# Mutating a minibinder against a Rhodococcus 2Fe-2S protein

The surface this binder covers on the 2Fe-2S iron-sulfur cluster-binding protein from Rhodococcus combines a helix rich in acidic residues and leucines, a cysteine-bearing loop and the C-terminal tail. The binder, 83 residues long, meets it with its second and third helices.

Target sequence: MTIINYMAQDGSNHSVRLSDGESLMRGALRAGVPGMVAECGGDLTCGTCHVYISEDWLDRAGTRTGDEEELLDLMEDVRNVSRLACQITVRDDMEGLTVVVANNE

Starting binder sequence: DLHLFNLILKAAKAAKSKKAQKAFLMKMARKQIKLYRLKIRNAKKQIASGKLSKKQKKKKRKEIEKLKEMGKLYMRMLFKAAN

Modelled complex:
């Protein structure tokens, strides 16, 4: 079990405990985090699970997959710290990881 | 290819309900996003192949930018239909 912090666009902060094998998208959906739309449910056919990784965590959040990069190339407001939350599976070394939920609405 | 984008919008208006209209738009947008991703991927492979001249690479990079702009339009269609 690992705690992930989601900062929503409305200024709210959500600390969510995730199980092994759970994606950051799944944790946010389960907790009702504002802005986690995730229209495709993680099939990499939409971009509505977009988040920004806190710079302190970029090295531990993993790297974009090729398919993830391709989808991000077709999105607006993409930054170097942009990730698709469905592509980040929680690990024990992510305790306290902070992400900002992008404007997915 | 802006005409296909507009034809999809026009066809969506024939739907029996707003819910059906949104479902059609999301389905068509996902299909088009997938196709544009494939076109861009293939163009990037051609640039990386070492088989193109400098002039051909420049033209292909401009083509990729145009493909990205169309993909972004369909991504925007998807976002609007989902909300």

All structures and binding outcomes here come from computation, not measurement. Each mutant is made from the template, the best design so far, and compared with it. Mutations carry forward only when a mutant becomes the template.

## R41H

Binder Arg41, in helix 2, forms salt bridges with target Asp67 and Glu70. What happens with histidine there?

The mutant is a much poorer predicted binder, with no reliable placement on the target. Histidine is shorter and mostly uncharged, so it probably cannot replace arginine against the acidic helix.

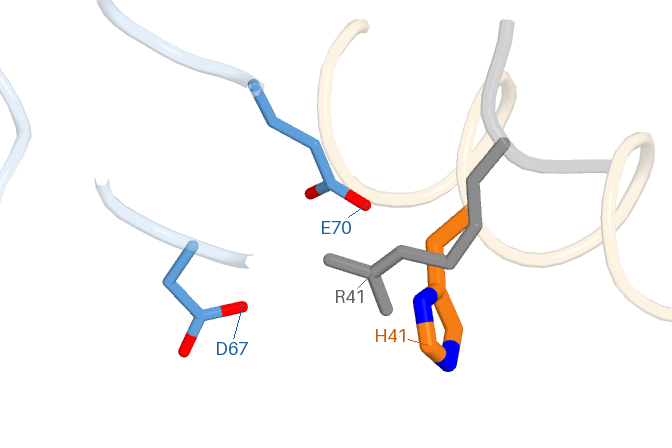
R41H, with the old side chain in gray, the new one in orange, and target Asp67 and Glu70 in blue. Throughout, dashed lines are the polar contacts of just the one model drawn; some don't hold up in repeat predictions, and the text doesn't count them.

## F79Y

In binder helix 3, Phe79 rests against target Gly47, Thr48 and Asn104. What does tyrosine's added hydroxyl do?

It makes a poorer predicted binder. Tyr79 leaves Gly47 and hydrogen-bonds to the backbone of target Asn104 and Glu105. These bonds may not repay the cost of taking water away from the hydroxyl.

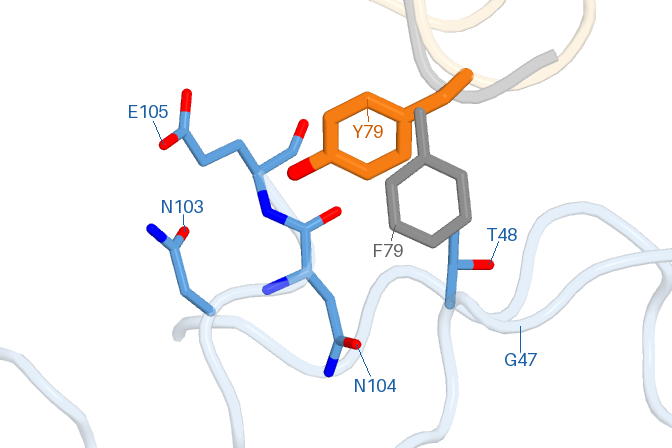
F79Y beside target Gly47, Thr48, Asn104 and Glu105.

## L78Q

Binder Leu78, in helix 3, touches target Cys46. How does polar glutamine compare?

Predicted binding is about the same. Gln78 keeps that contact and hydrogen-bonds to the backbone of target Thr45. Salt bridges from binder Arg30 to target Glu39 and from binder Arg37 to target Asp67 disappear, perhaps offsetting the gain.

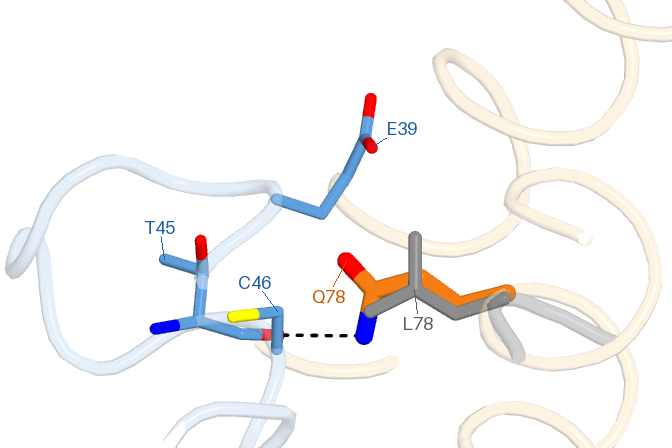
L78Q with target Glu39, Thr45 and Cys46.

## L78F

What if phenylalanine replaces the same leucine next to target Cys46?

This mutant is a poorer predicted binder. Phe78 finds no consistent partner, and binder Arg37 loses its contact with target Leu74. Since glutamine is tolerated, the likely difficulty is fitting a wide, rigid ring beside the loop.

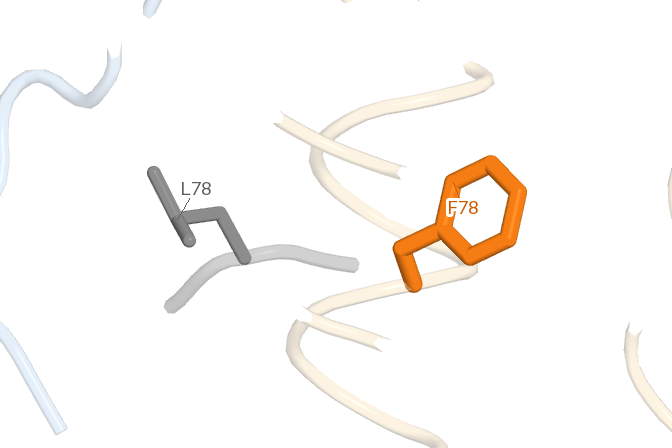
L78F, with the old binder laid onto the new pose and no target residue near enough to draw.

## R30L

Binder Arg30, in helix 2, makes a salt bridge with target Glu39 and touches Thr45. What follows when it becomes leucine?

The result is a comparable predicted binder. Leu30 gives up the salt bridge but still meets Thr45, which suggests that charge is dispensable here.

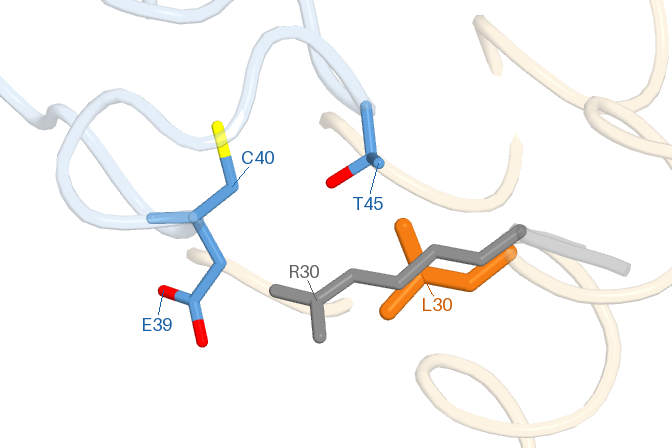
R30L near target Glu39, Cys40 and Thr45.

## N83H

The binder's terminal Asn83 lies against target Glu105. How does histidine fare there?

The mutant is neither a better nor a poorer predicted binder. His83 touches the same glutamate, and a loose chain end probably has room for either side chain.

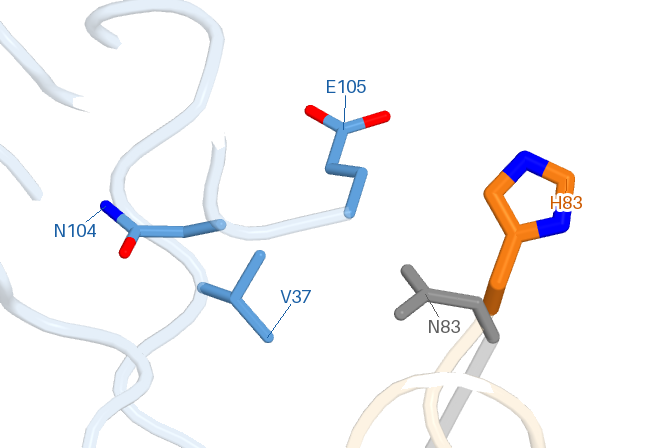
N83H with target Val37, Asn104 and Glu105.

## M75W

Binder Met75, in helix 3, contacts the target's Leu71 and Met75. What does a bulky tryptophan change?

Predicted binding hardly moves. Trp75 meets target Cys46 and Thr48 instead, while binder Arg41 loses its salt bridge to target Asp67. Contact with the loop seems to be traded for contact with the helix.

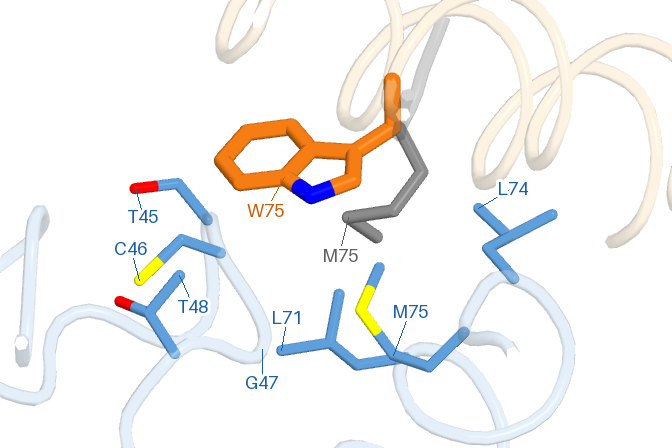
M75W among target Cys46, Thr48, Leu71 and Met75.

## I33M

Binder Ile33, in helix 2, only grazes target Leu71 and Leu74. What is the effect of methionine?

It gives a similar predicted binder. Met33 just brushes target Thr45, so one hydrophobic side chain apparently substitutes for another without adding much interface.

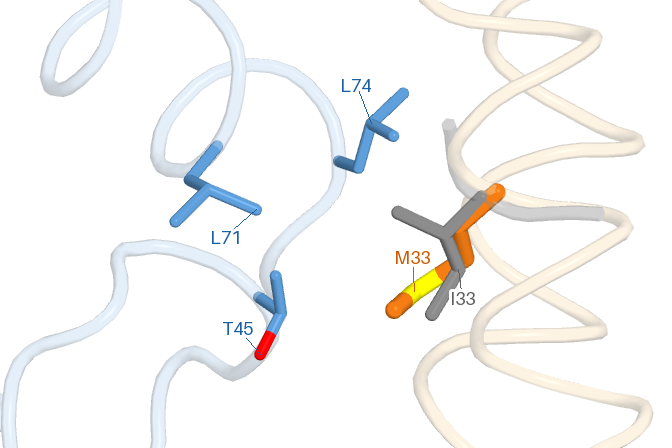
I33M near target Thr45, Leu71 and Leu74.

## M26W + R37K + K68D

In binder helix 2, Met26 touches target Glu39. Binder Arg37 forms salt bridges with target Asp67 and Glu70, hydrogen-bonds to the backbone of Leu44 and Asp67, and touches Leu74. In helix 3, binder Lys68 meets target Asp73 and Leu74. What if they become tryptophan, lysine and aspartate?

The combination is a far poorer predicted binder and settles into no dependable pose. Lysine offers less hydrogen bonding than arginine, and aspartate could repel target Asp73, but the effects cannot be separated.

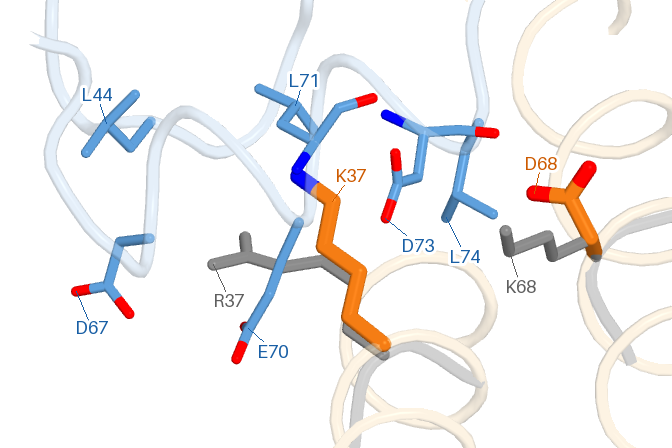
R37K and K68D laid onto the earlier design's pose, with target Leu44, Asp67, Glu70, Asp73 and Leu74.

## R37V + M75I + F79L

Binder Arg37 pairs with target Asp67 and Glu70, binder Met75 touches target Leu71, and binder Phe79 meets target Thr48 and Asn104. How do valine, isoleucine and leucine serve in their places?

Predicted binding falls sharply, and the complex cannot be modelled with confidence. Valine may be too short to reach the arginine's partners, though either accompanying mutation could contribute.

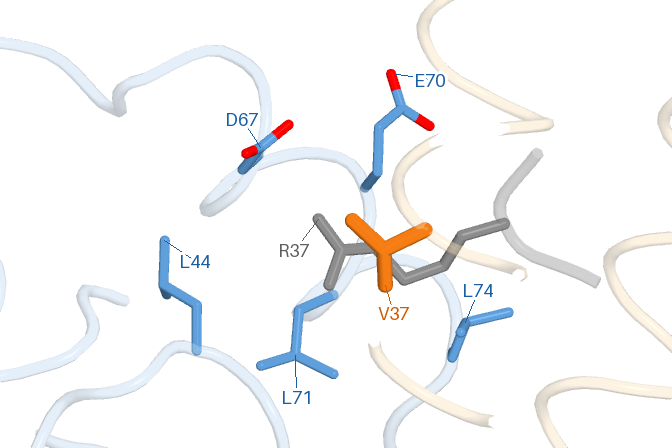
R37V with target Leu44, Asp67, Glu70 and Leu74.

## N83Q

What comes of lengthening binder Asn83, beside target Glu105, to glutamine?

The mutant is about as good a predicted binder as the template. Gln83 adds a hydrogen bond to the Glu105 backbone, but a bond between two chain ends probably competes with water and motion.

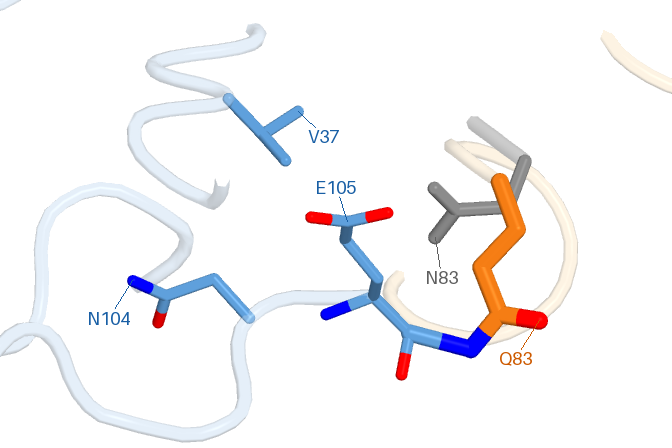
N83Q beside target Val37, Asn104 and Glu105.

## R30M + R37Q + N83F

Binder Arg30 pairs with target Glu39, binder Arg37 with target Asp67 and Glu70, and binder Asn83 touches target Glu105. What do methionine, glutamine and phenylalanine do together?

They yield a much poorer predicted binder whose position on the target is uncertain. Positions 30 and 83 tolerate other single mutations, so suspicion falls on R37Q, although this mutant does not isolate it.

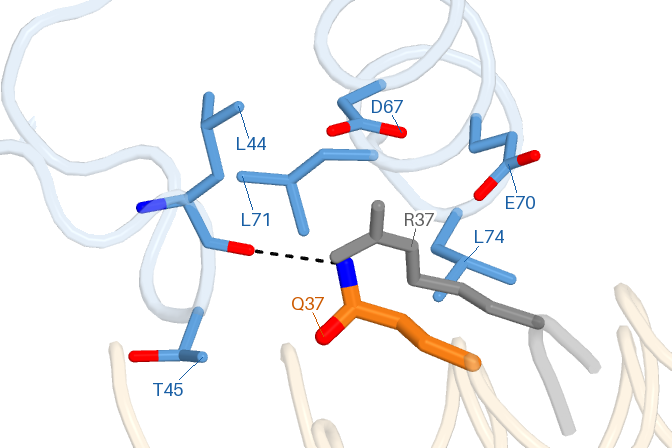
R37Q with target Leu44, Thr45, Asp67 and Glu70.

## F79R

How does the binder respond when its Phe79, against target Gly47, Thr48 and Asn104, becomes arginine?

It is a better predicted binder and becomes the template, carrying F79R forward. Arg79 hydrogen-bonds to the backbone of target Asn103 and lies along Asn104. A long, flexible, positive side chain plausibly suits the polar tail and its acidic end better than an aromatic ring does.

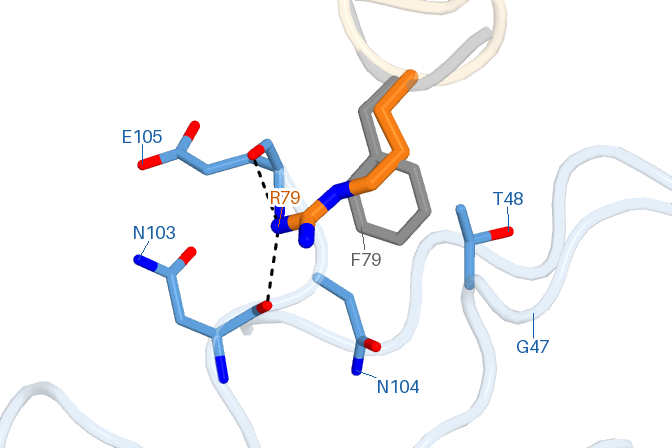
F79R beside target Thr48, Asn103, Asn104 and Glu105.

## R30M + R37H + L78M

In this template, binder Arg30 pairs with target Glu39, binder Arg37 engages target Leu44, Glu70 and Leu74, and binder Leu78 touches target Cys46. What about methionine, histidine and methionine, respectively?

A far poorer predicted binder results, without a trustworthy pose. Histidine may lack the reach to link the target's loop and helix, but the methionines cannot be ruled out.

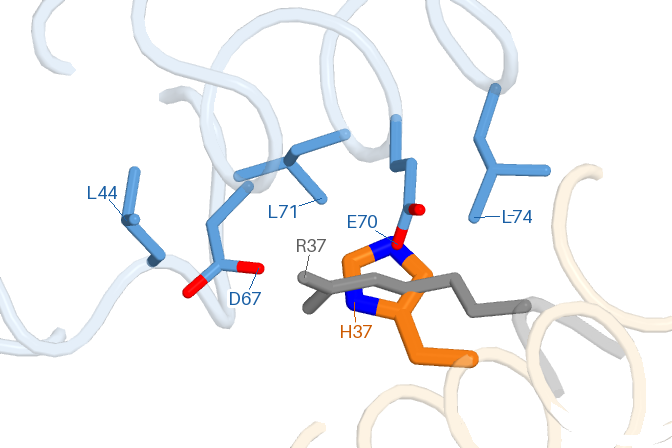
R37H with target Leu44, Asp67, Glu70 and Leu74.

## M26K + R30M + R37Y

Binder Met26 and Arg30 both meet target Glu39, while binder Arg37 spans target Leu44, Glu70 and Leu74. What about lysine, methionine and tyrosine, respectively?

This is a better predicted binder, and all three mutations enter the template. Lys26 forms a salt bridge with target Glu39, and Met30 lies across target Glu39, Cys40 and Thr45. Tyr37 keeps the hydrogen bond to the target's Leu44 backbone and fits against Leu44, Asp67, Glu70 and Leu71.

Lysine appears to take over the old Arg30 pairing, while tyrosine seems long enough to link loop and helix without a charge. The credit belongs to the set.

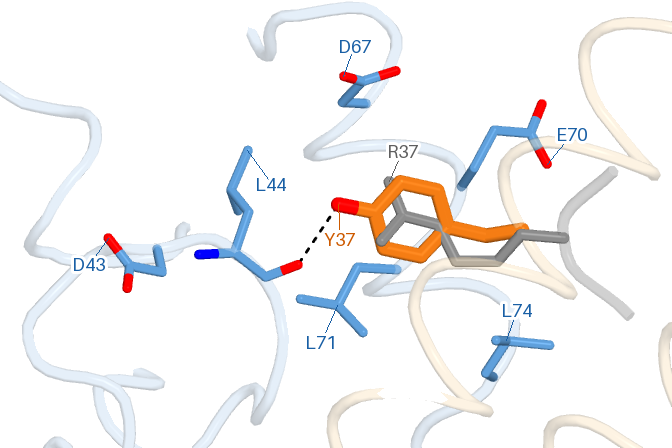
R37Y among target Leu44, Asp67, Glu70 and Leu71.

## A82M

Binder Ala82, at the end of helix 3, now scarcely reaches target Glu39. What happens with methionine?

The mutant is a better predicted binder, so A82M joins the template. Met82 settles against target Thr48, probably covering surface that alanine cannot reach. The gain comes despite a lost salt bridge between binder Arg76 and target Glu76.

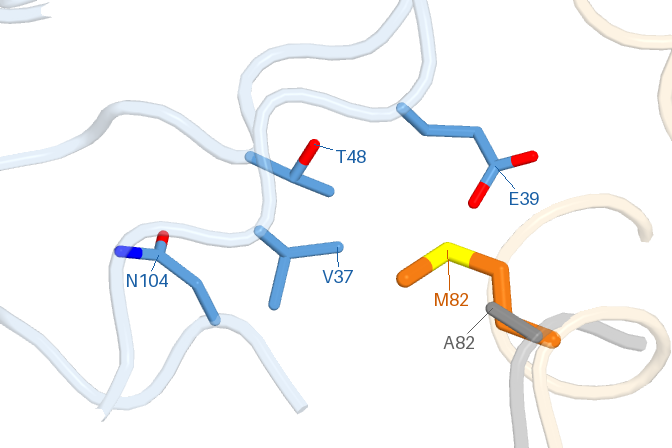
A82M with target Val37, Glu39, Thr48 and Asn104.

## M75L

Binder Met75 currently touches the target's own Met75. How does leucine compare?

The two are roughly equal predicted binders. Leu75 keeps that contact and adds target Leu71 and Leu74, suggesting that this patch accepts several hydrophobic shapes without much preference.

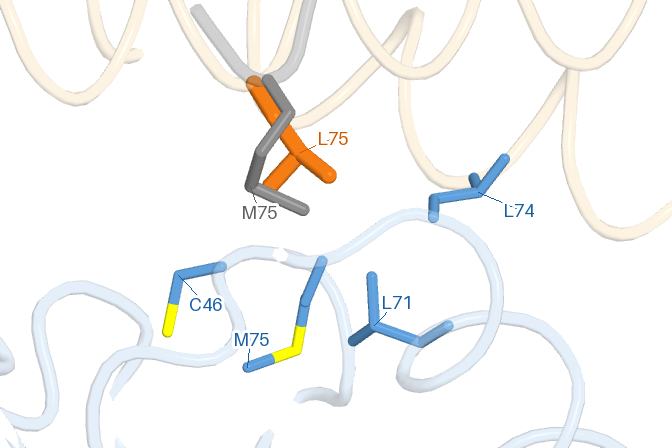
M75L near target Cys46, Leu71, Leu74 and Met75.

## R79Q

Binder Arg79 now hydrogen-bonds to the backbone of target Asn103 and Glu105 and touches Asn104. What does glutamine do there?

It leaves the design a poorer predicted binder. Gln79 holds no lasting contact with the target. Polarity alone seems insufficient, with arginine's length, charge or both helping it engage the tail.

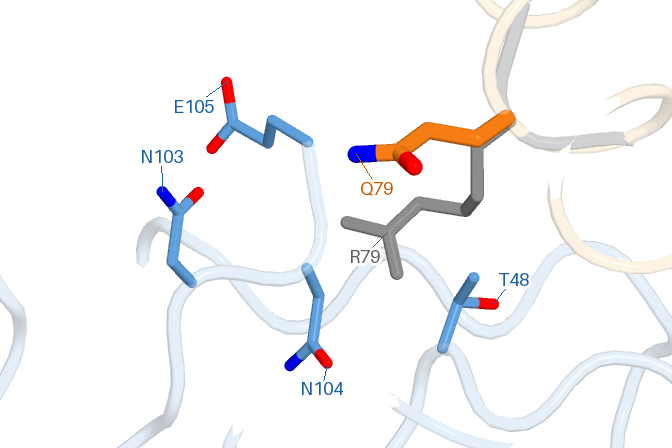
R79Q with target Thr48, Asn103, Asn104 and Glu105.

## I33N

Binder Ile33 lightly brushes target Thr45, Leu71 and Leu74. What if it becomes asparagine?

The mutant is a much poorer predicted binder. Asn33 still grazes both leucines, but binder Lys26, Tyr37 and Arg41 lose close packing with target Glu39, Leu44 and Glu70, respectively. Its own contacts do not explain so large a drop. A polar amide in hydrophobic surroundings may unsettle helix 2.

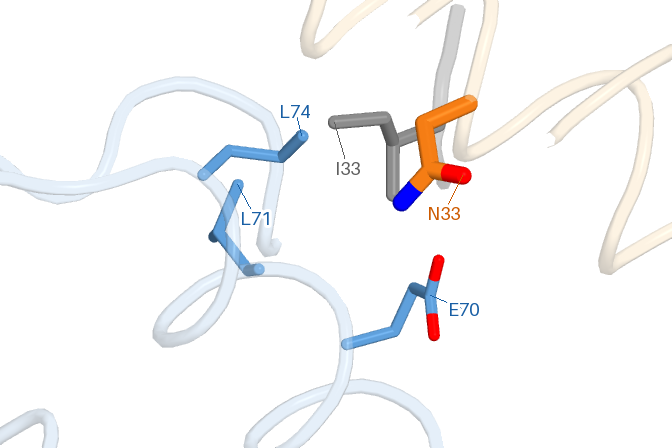
I33N, with the old binder laid onto the new pose, near target Glu70, Leu71 and Leu74.

## What does this target want from a binder?

The best design overall carries M26K + R30M + R37Y + F79R + A82M. It is a far better predicted binder than the start, with a confidently modelled interface.

Final binder sequence: DLHLFNLILKAAKAAKSKKAQKAFLKKMAMKQIKLYYLKIRNAKKQIASGKLSKKQKKKKRKEIEKLKEMGKLYMRMLRKAMN

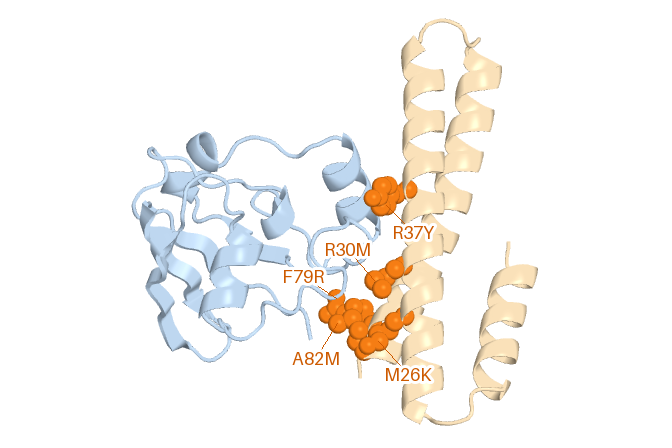
The final complex, with the target in pale blue, the binder in pale orange and the side chains that differ from the start as orange spheres.

Along binder helix 2, the predictions favor positive side chains facing the target's acids: Lys26 at target Glu39, Arg41 at target Asp67, and Lys44 at target Glu70 and Asp73. Binder position 37 appears to need a long hydrogen-bond donor that reaches the target's Leu44 backbone, either arginine or, alongside Lys26 and Met30, tyrosine. Position 33 does best when hydrophobic, despite its slight contact.

Along binder helix 3, they favor arginine at 79 for the target's tail and methionine at 82 for target Thr48. Binder position 75 accepts varied hydrophobic residues, 78 takes leucine or glutamine against target Cys46, and 83 shows little preference.

The predictions argue against histidine at binder position 41, asparagine at 33, phenylalanine at 78, and tyrosine or glutamine at 79. Lysine, valine, glutamine and histidine at 37 are also suspect, although each appears only alongside other mutations.